# Fitting a minibinder to a 4Fe-4S domain-containing protein

A methionine sits among the hydrophobic side chains of one helix on our target, a 4Fe-4S domain-containing protein. Nearby are small glycines and a cysteine-bearing loop. Against this surface lies a 65-residue minibinder with two helices.

Target: MPLMTSSQAETEAVLTAAKLIMAAITTAPKGRGVSEVNSVLLLAEEIERLAKAMEEHDSHKATPVGIFKRDAQNIRNAEAVLLIGIKGTMPKKPETPLNCGACGYPSCSELIKAQKKRGEDFVGPLCAFQIMDLGIALGVAAKMAGVLNIDNRLMYSAGAAAMNLGFFTADLMIALPLSVSAKNIFFDRS

Starting binder: GFDFYSFDDDRDLEDFIEFLEFIIFSSNPVEYSEEQKEFVRKAIKIAFKALKNYFENGIREFDFS

Every structure here, and every gain, loss or tie, is a computational estimate rather than a measurement. Each mutant is built on the running best and compared with it. Changes are always in the binder, and residues numbered above 65 are always the target's.

## 1. Tyr32 to Lys

According to the structural model, Tyr32 to Lys leaves binding about the same. Lysine still lies against Cys103 and Gly104 but loses tyrosine's hydrogen bond to the Cys103 backbone, so this loop position seems tolerant. The starting design remains the running best.

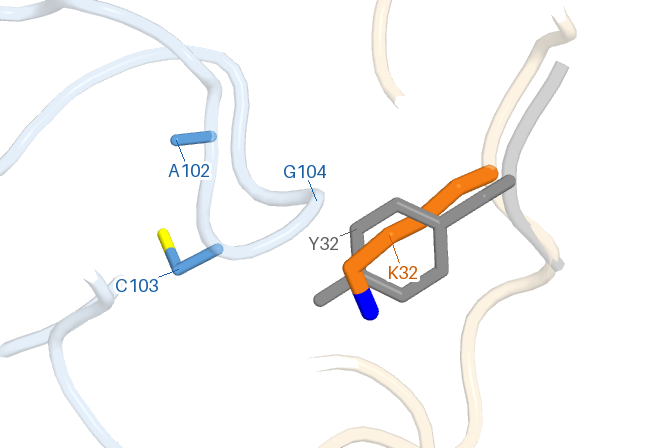
Tyr32 to Lys beside Ala102, Cys103 and Gly104, with the old side chain gray, the new one orange and the target's residues blue. In every panel, a dashed line is a polar contact in that particular model; the text counts only contacts that most of the models share.

## 2. Leu20 to Phe

With Leu20 to Phe engineered in, the target should find the binder a looser partner. On the first helix, leucine touches Ile131 and Met132. Phenylalanine trades Met132 for Gly135, and neighboring Phe19 loses Leu138, suggesting that the ring fits awkwardly.

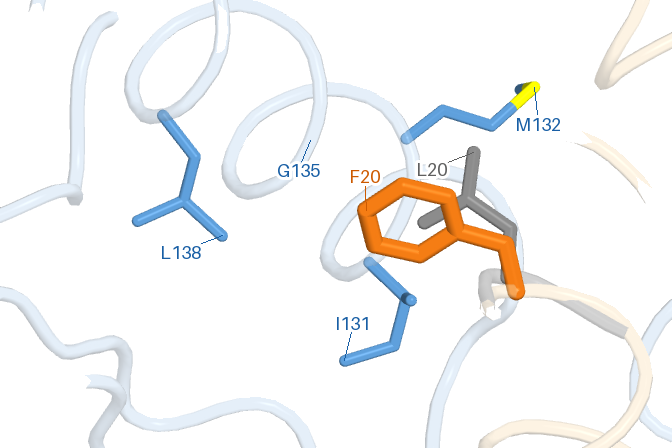
Leu20 to Phe near Ile131, Met132, Gly135 and Leu138.

## 3. Val30 to Thr

Val30 to Thr: probably a wash. Valine rests on Gly104 and Tyr105, while the more polar threonine only grazes Gly104. This loop contact apparently counts for little, and valine stays.

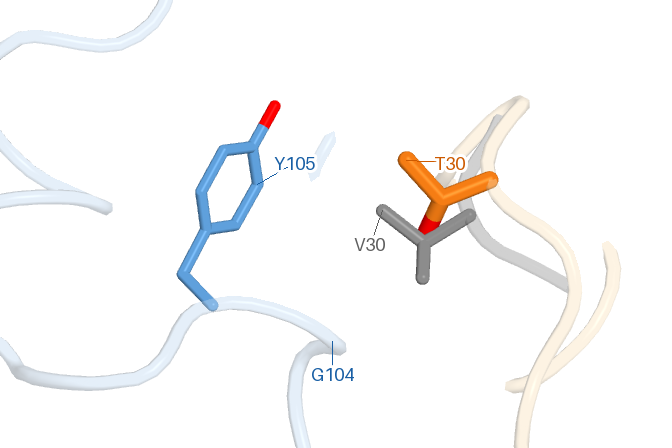
Val30 to Thr beside Gly104 and Tyr105.

## 4. Ile23 to Val, Phe39 to Met, Ala47 to Val

Ile23 to Val, Phe39 to Met and Ala47 to Val modify the binder together, and its predicted affinity falls. The shortened residue 23 keeps Ile131 and Leu172 but loses Phe122. On the second helix, Met39 loses Cys100 and Val47 adds Met132. Thinner packing may be responsible, though no change is isolated.

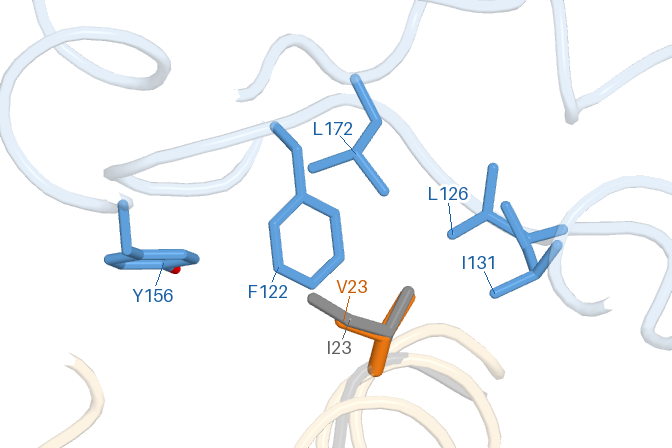
Ile23 to Val among Phe122, Ile131 and Leu172.

## 5. Phe7 to Trp, Ser27 to Ala

In the model, Phe7 to Trp with Ser27 to Ala increases binding. The larger ring, in the opening loop, moves from Gly139 to Lys143. Ala27 keeps Phe122 and Leu126, and although serine's hydrogen bond to the Leu126 backbone goes, the binder's Asn28 takes it over. The changes share the credit, and this becomes the running best.

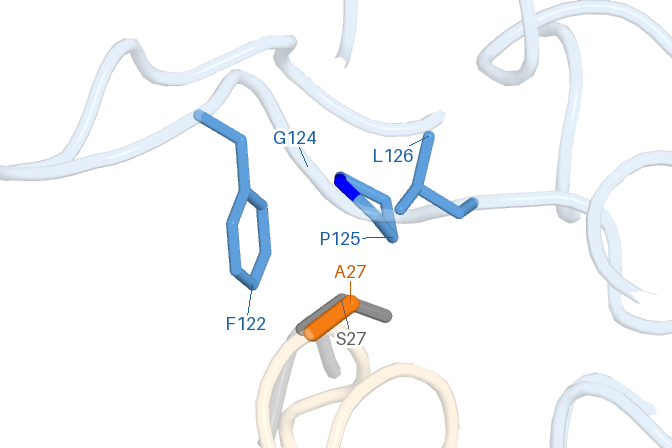
Ser27 to Ala beside Phe122, Pro125 and Leu126.

## 6. Trp7 to Asp, Phe16 to Tyr

Introduce Trp7 to Asp and Phe16 to Tyr, and the expected result is a looser partner. Aspartate holds no lasting contact where tryptophan lay on Lys143. Tyr16, on the first helix, stays on Gly135 but swaps packing against Ile136 for a hydrogen bond to its backbone. Either loss of nonpolar contact could matter.

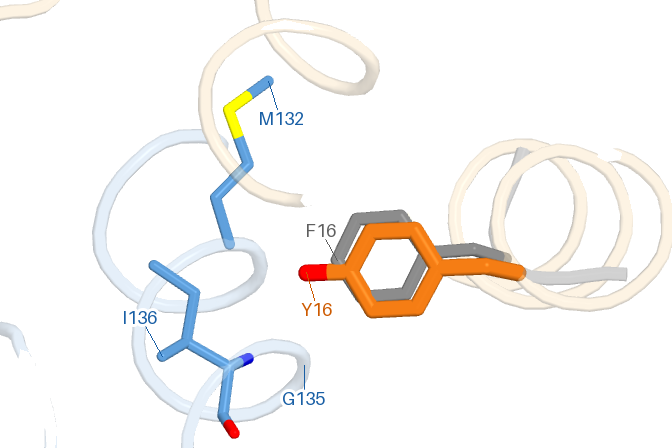
Phe16 to Tyr near Met132, Gly135 and Ile136.

## 7. Phe2 to Val, Ala50 to Leu, Leu51 to Tyr

Phe2 to Val, Ala50 to Leu and Leu51 to Tyr: a probable impairment. Val2 loses Leu154, and Leu50 hardly reaches the target. Tyr51 adds Ile136 and Lys143 to leucine's Gly139 and Val140, but the binder's Phe62 loses Ile136 and its Phe64 loses Met132. Extra bulk on the second helix may unsettle that tail.

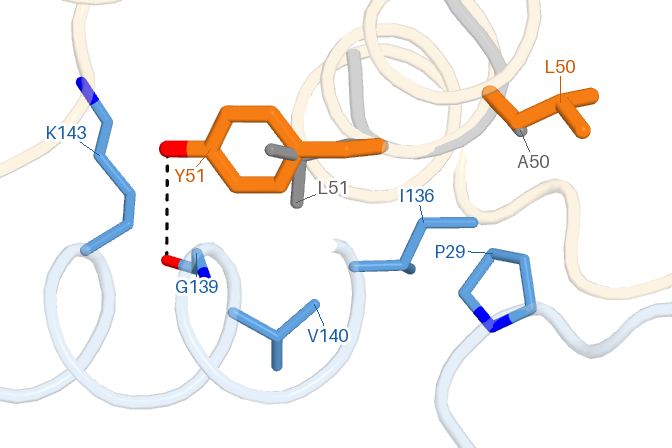
Leu51 to Tyr and Ala50 to Leu near the target's Pro29, Ile136, Val140 and Lys143.

## 8. Arg60 to Leu

Arg60 to Leu is the only change, and computed affinity falls. In the binder's tail, arginine packs against the target's Thr27 and hydrogen-bonds to its backbone, despite the like charge of the target's Lys30 nearby. Leucine cannot make that bond, and the binder's Tyr54 loses its own bond to the same threonine. These polar links seem worth the repulsion.

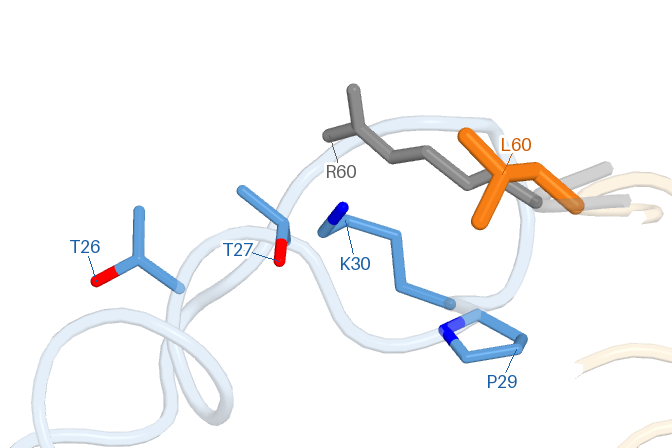
Arg60 to Leu beside the target's Thr27, Pro29 and Lys30.

## 9. Phe19 to Glu, Arg60 to Lys

The model has Phe19 to Glu with Arg60 to Lys decreasing binding. Lysine preserves the backbone bond to the target's Thr27. Glutamate abandons Leu138 and Ile174, and the binder's Leu20 comes off Ile131 and Met132. A charge facing this greasy patch is the likelier culprit, though it is not tested alone.

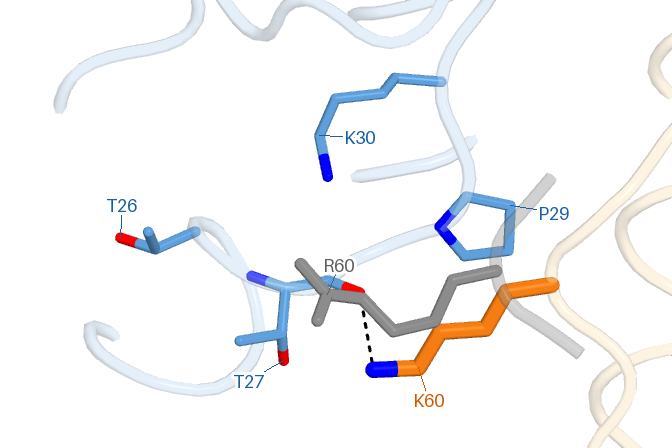
Arg60 to Lys beside the target's Thr27, Pro29 and Lys30.

## 10. Phe16 to Trp, Leu51 to Gly

Given Phe16 to Trp and Leu51 to Gly, the binder is predicted to hold the target more loosely. Trp16 keeps Gly135 and Ile136, while Gly51 has no side chain to cover Gly139 and Val140. Glycine also tends to destabilize helices, so it is the natural suspect.

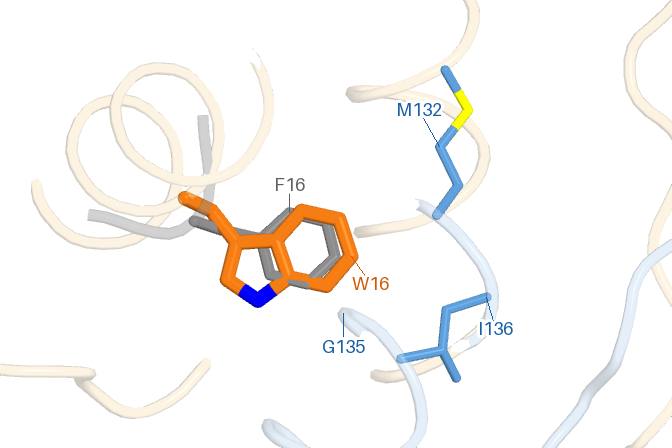
Phe16 to Trp near Met132, Gly135 and Ile136.

## 11. Ser6 to Gln, Asn28 to Met, Arg60 to Ile

Ser6 to Gln, Asn28 to Met and Arg60 to Ile: probably a large impairment. Gln6 gains hydrogen bonds to Asp151 and Asn152. However, Met28, just past the first helix, loses Pro125 and the bond to the Leu126 backbone, and Ile60 loses the bond to the target's Thr27. Removing both polar anchors plausibly outweighs the gain.

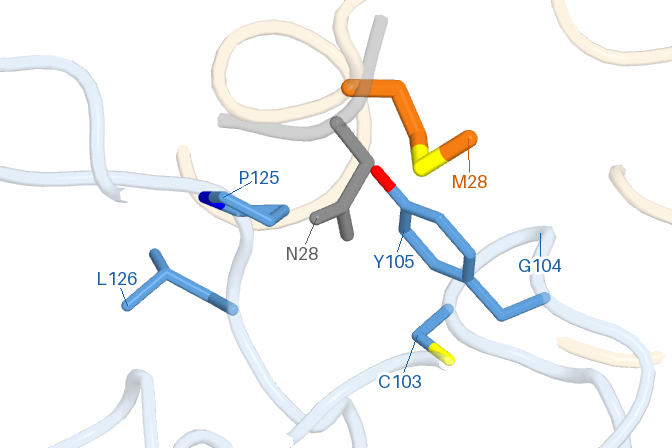
Asn28 to Met among Cys103, Gly104, Pro125 and Leu126.

## 12. Asn28 to Trp, Phe64 to Leu

Through Asn28 to Trp and Phe64 to Leu, modelled affinity drops. Tryptophan lies on Tyr105 and Pro125 without asparagine's bond to Leu126, and the smaller Leu64 keeps Phe129 but loses Met132. The whole binder also shifts on the target, making blame hard to assign.

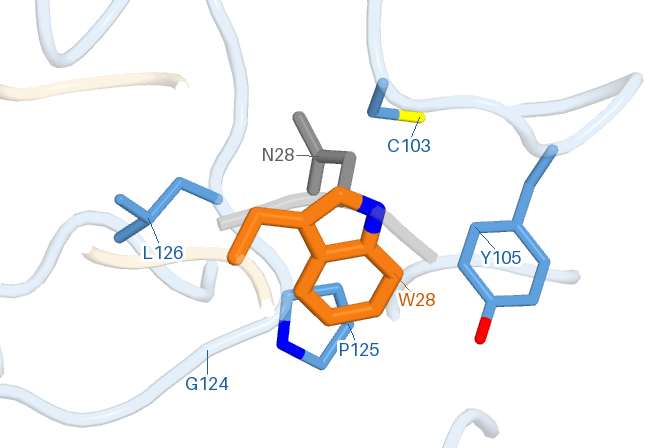
Asn28 to Trp among Cys103, Tyr105, Pro125 and Leu126.

## 13. Ala43 to Lys

According to the model, Ala43 to Lys increases binding. Both residues touch Phe129 and Met132 from the second helix, so the contacts do not explain the gain. Perhaps lysine's long carbon chain covers them better while its charge reaches water. This is the new running best.

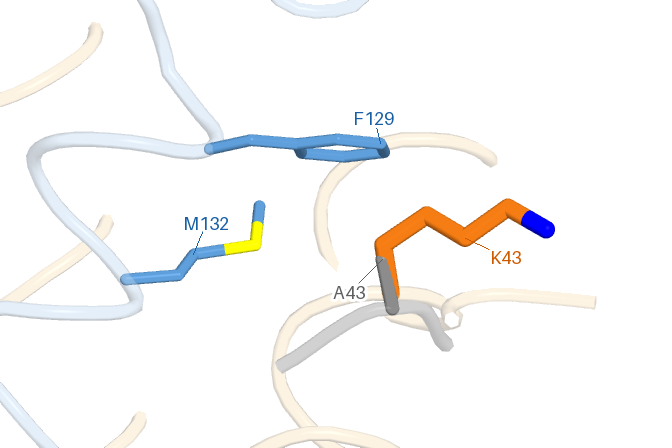
Ala43 to Lys against Phe129 and Met132.

## 14. Lys43 to Ile

If Lys43 to Ile is engineered in, the target should find a looser partner. Isoleucine keeps Met132 but loses Phe129, which alanine and lysine both touch. Its branched shape may suit this spot poorly, however hydrophobic it is.

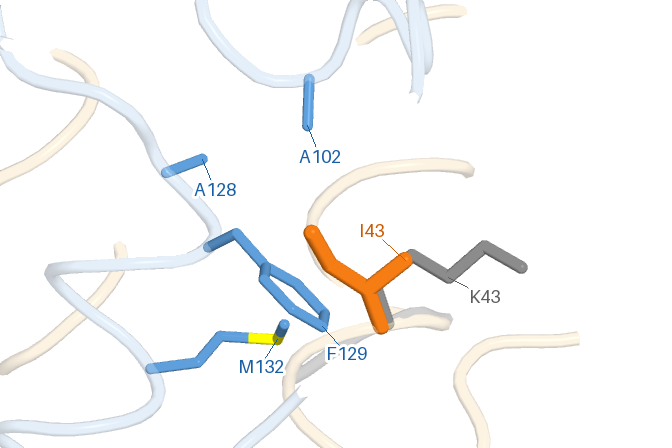
Lys43 to Ile near Ala128, Phe129 and Met132.

## 15. Phe2 to Met, Ser26 to Lys, Tyr32 to Arg

Phe2 to Met, Ser26 to Lys and Tyr32 to Arg: a probable improvement. Ser26, on the first helix, only brushed Phe122. Lysine packs against it and forms a salt bridge with Asp121, despite the target's Lys61 nearby. Met2 has no stable contact, and Arg32 retains only tyrosine's bond to the Cys103 backbone. Elsewhere, the binder's Asp8 pairs with Lys143. Lys26 is an attractive but unproven explanation, and all three changes enter the running best.

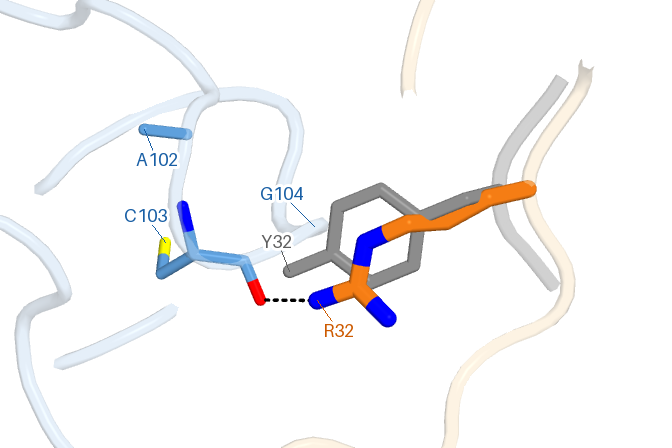
Tyr32 to Arg beside Ala102, Cys103 and Gly104.

## 16. Ile24 to Met

With Ile24 to Met, predicted affinity falls. From the first helix, isoleucine spans Ala128, Ile131 and Met132. Methionine misses Met132, as does the binder's Ile44 now, and its Lys43 loses Phe129. The compact, branched side chain may hold this cluster together better.

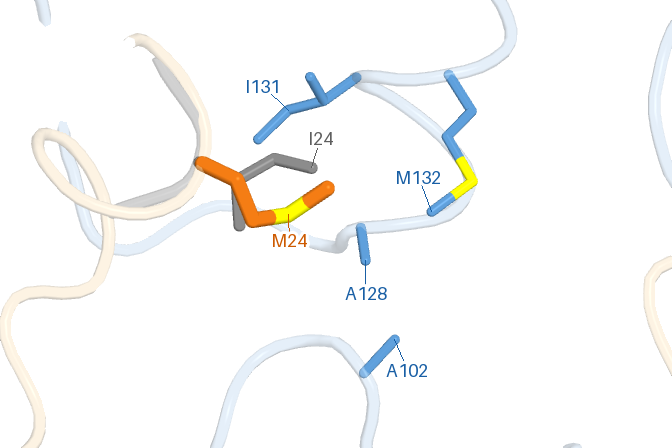
Ile24 to Met among Ala128, Ile131 and Met132.

## 17. Phe16 to Tyr

In the model, Phe16 to Tyr, this time alone, decreases binding. The ring stays on Gly135 and again hydrogen-bonds to the Ile136 backbone. Meanwhile, the binder's Trp7 leaves Leu138 and Leu154 for Lys143, and the Asp8 salt bridge disappears. The hydroxyl seems to disturb more than its bond repays.

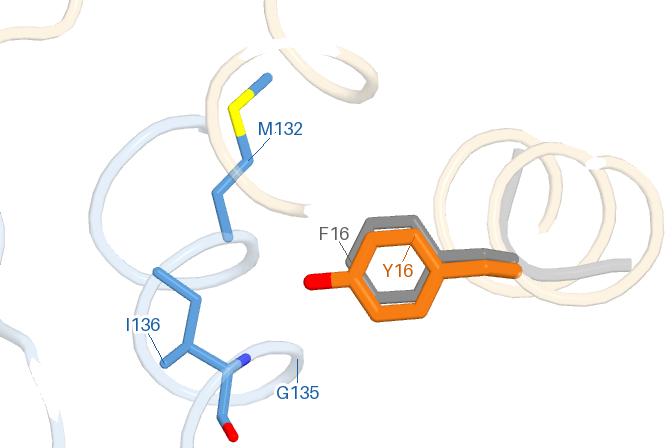
Phe16 to Tyr near Met132, Gly135 and Ile136.

## 18. Ile24 to Val, Val40 to Ile, Lys43 to Met

Build in Ile24 to Val, Val40 to Ile and Lys43 to Met, and a looser partner is expected. Val24 keeps only Ile131, Ile40 stays on Ala102, and Met43 adds Ala102 and Ala128. Losing Met132 at position 24 echoes mutant 16, though the causes cannot be separated here.

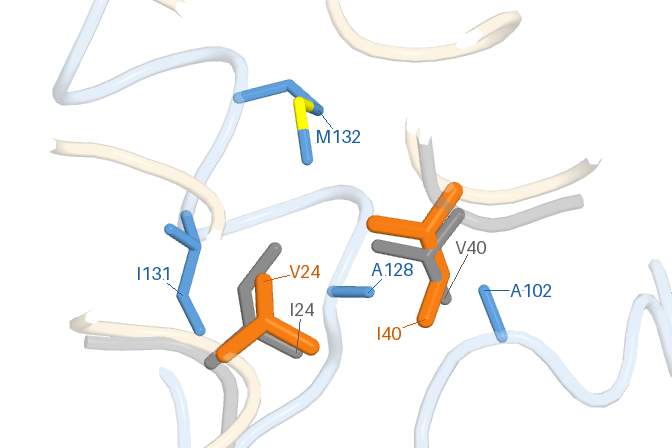
Ile24 to Val and Val40 to Ile near Ala102, Ala128, Ile131 and Met132.

## What this target wants

The overall best is mutant 15, which also carries the changes from mutants 5 and 13. It is predicted to bind far better than the start, with a confidently modelled interface.

Final binder: GMDFYSWDDDRDLEDFIEFLEFIIFKANPVERSEEQKEFVRKKIKIAFKALKNYFENGIREFDFS

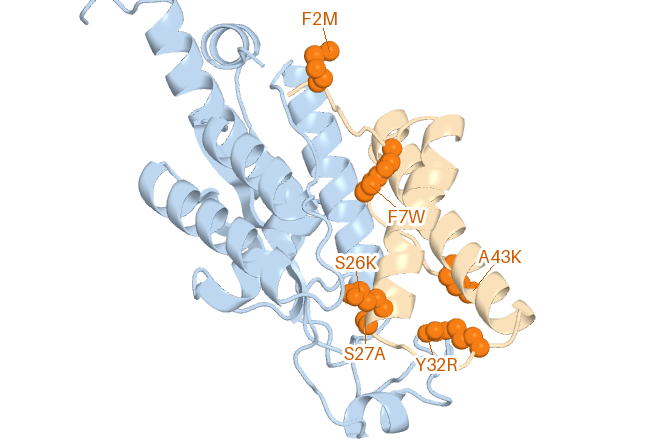
The final complex, with the target pale blue, the binder pale orange and side chains that differ from the start as orange spheres.

The predictions favor a closely fitted hydrophobic core along the target's helix around Met132. On the binder, that means Phe16, Leu20 and Ile24, each better than a replacement tested alone, supported by Phe19, Ile23, Leu51 and the tail's Phe62 and Phe64. Lysine is the favored residue at 43, over Phe129 and Met132. Trp7 and Ala27 are favored as a pair.

At the rim, the predictions favor polar side chains with specific partners: Arg60 bonded to the target's Thr27 and, on evidence from combined changes, Asn28 bonded to the Leu126 backbone and Lys26 paired with Asp121. Binder positions 30 and 32 appear more forgiving.

They disfavor a ring at 20, a hydroxyl on the ring at 16, isoleucine at 43 and greasy replacements for the polar anchors. Acids at 7 or 19, and glycine or tyrosine at 51, also look unpromising, though each appears only alongside other changes.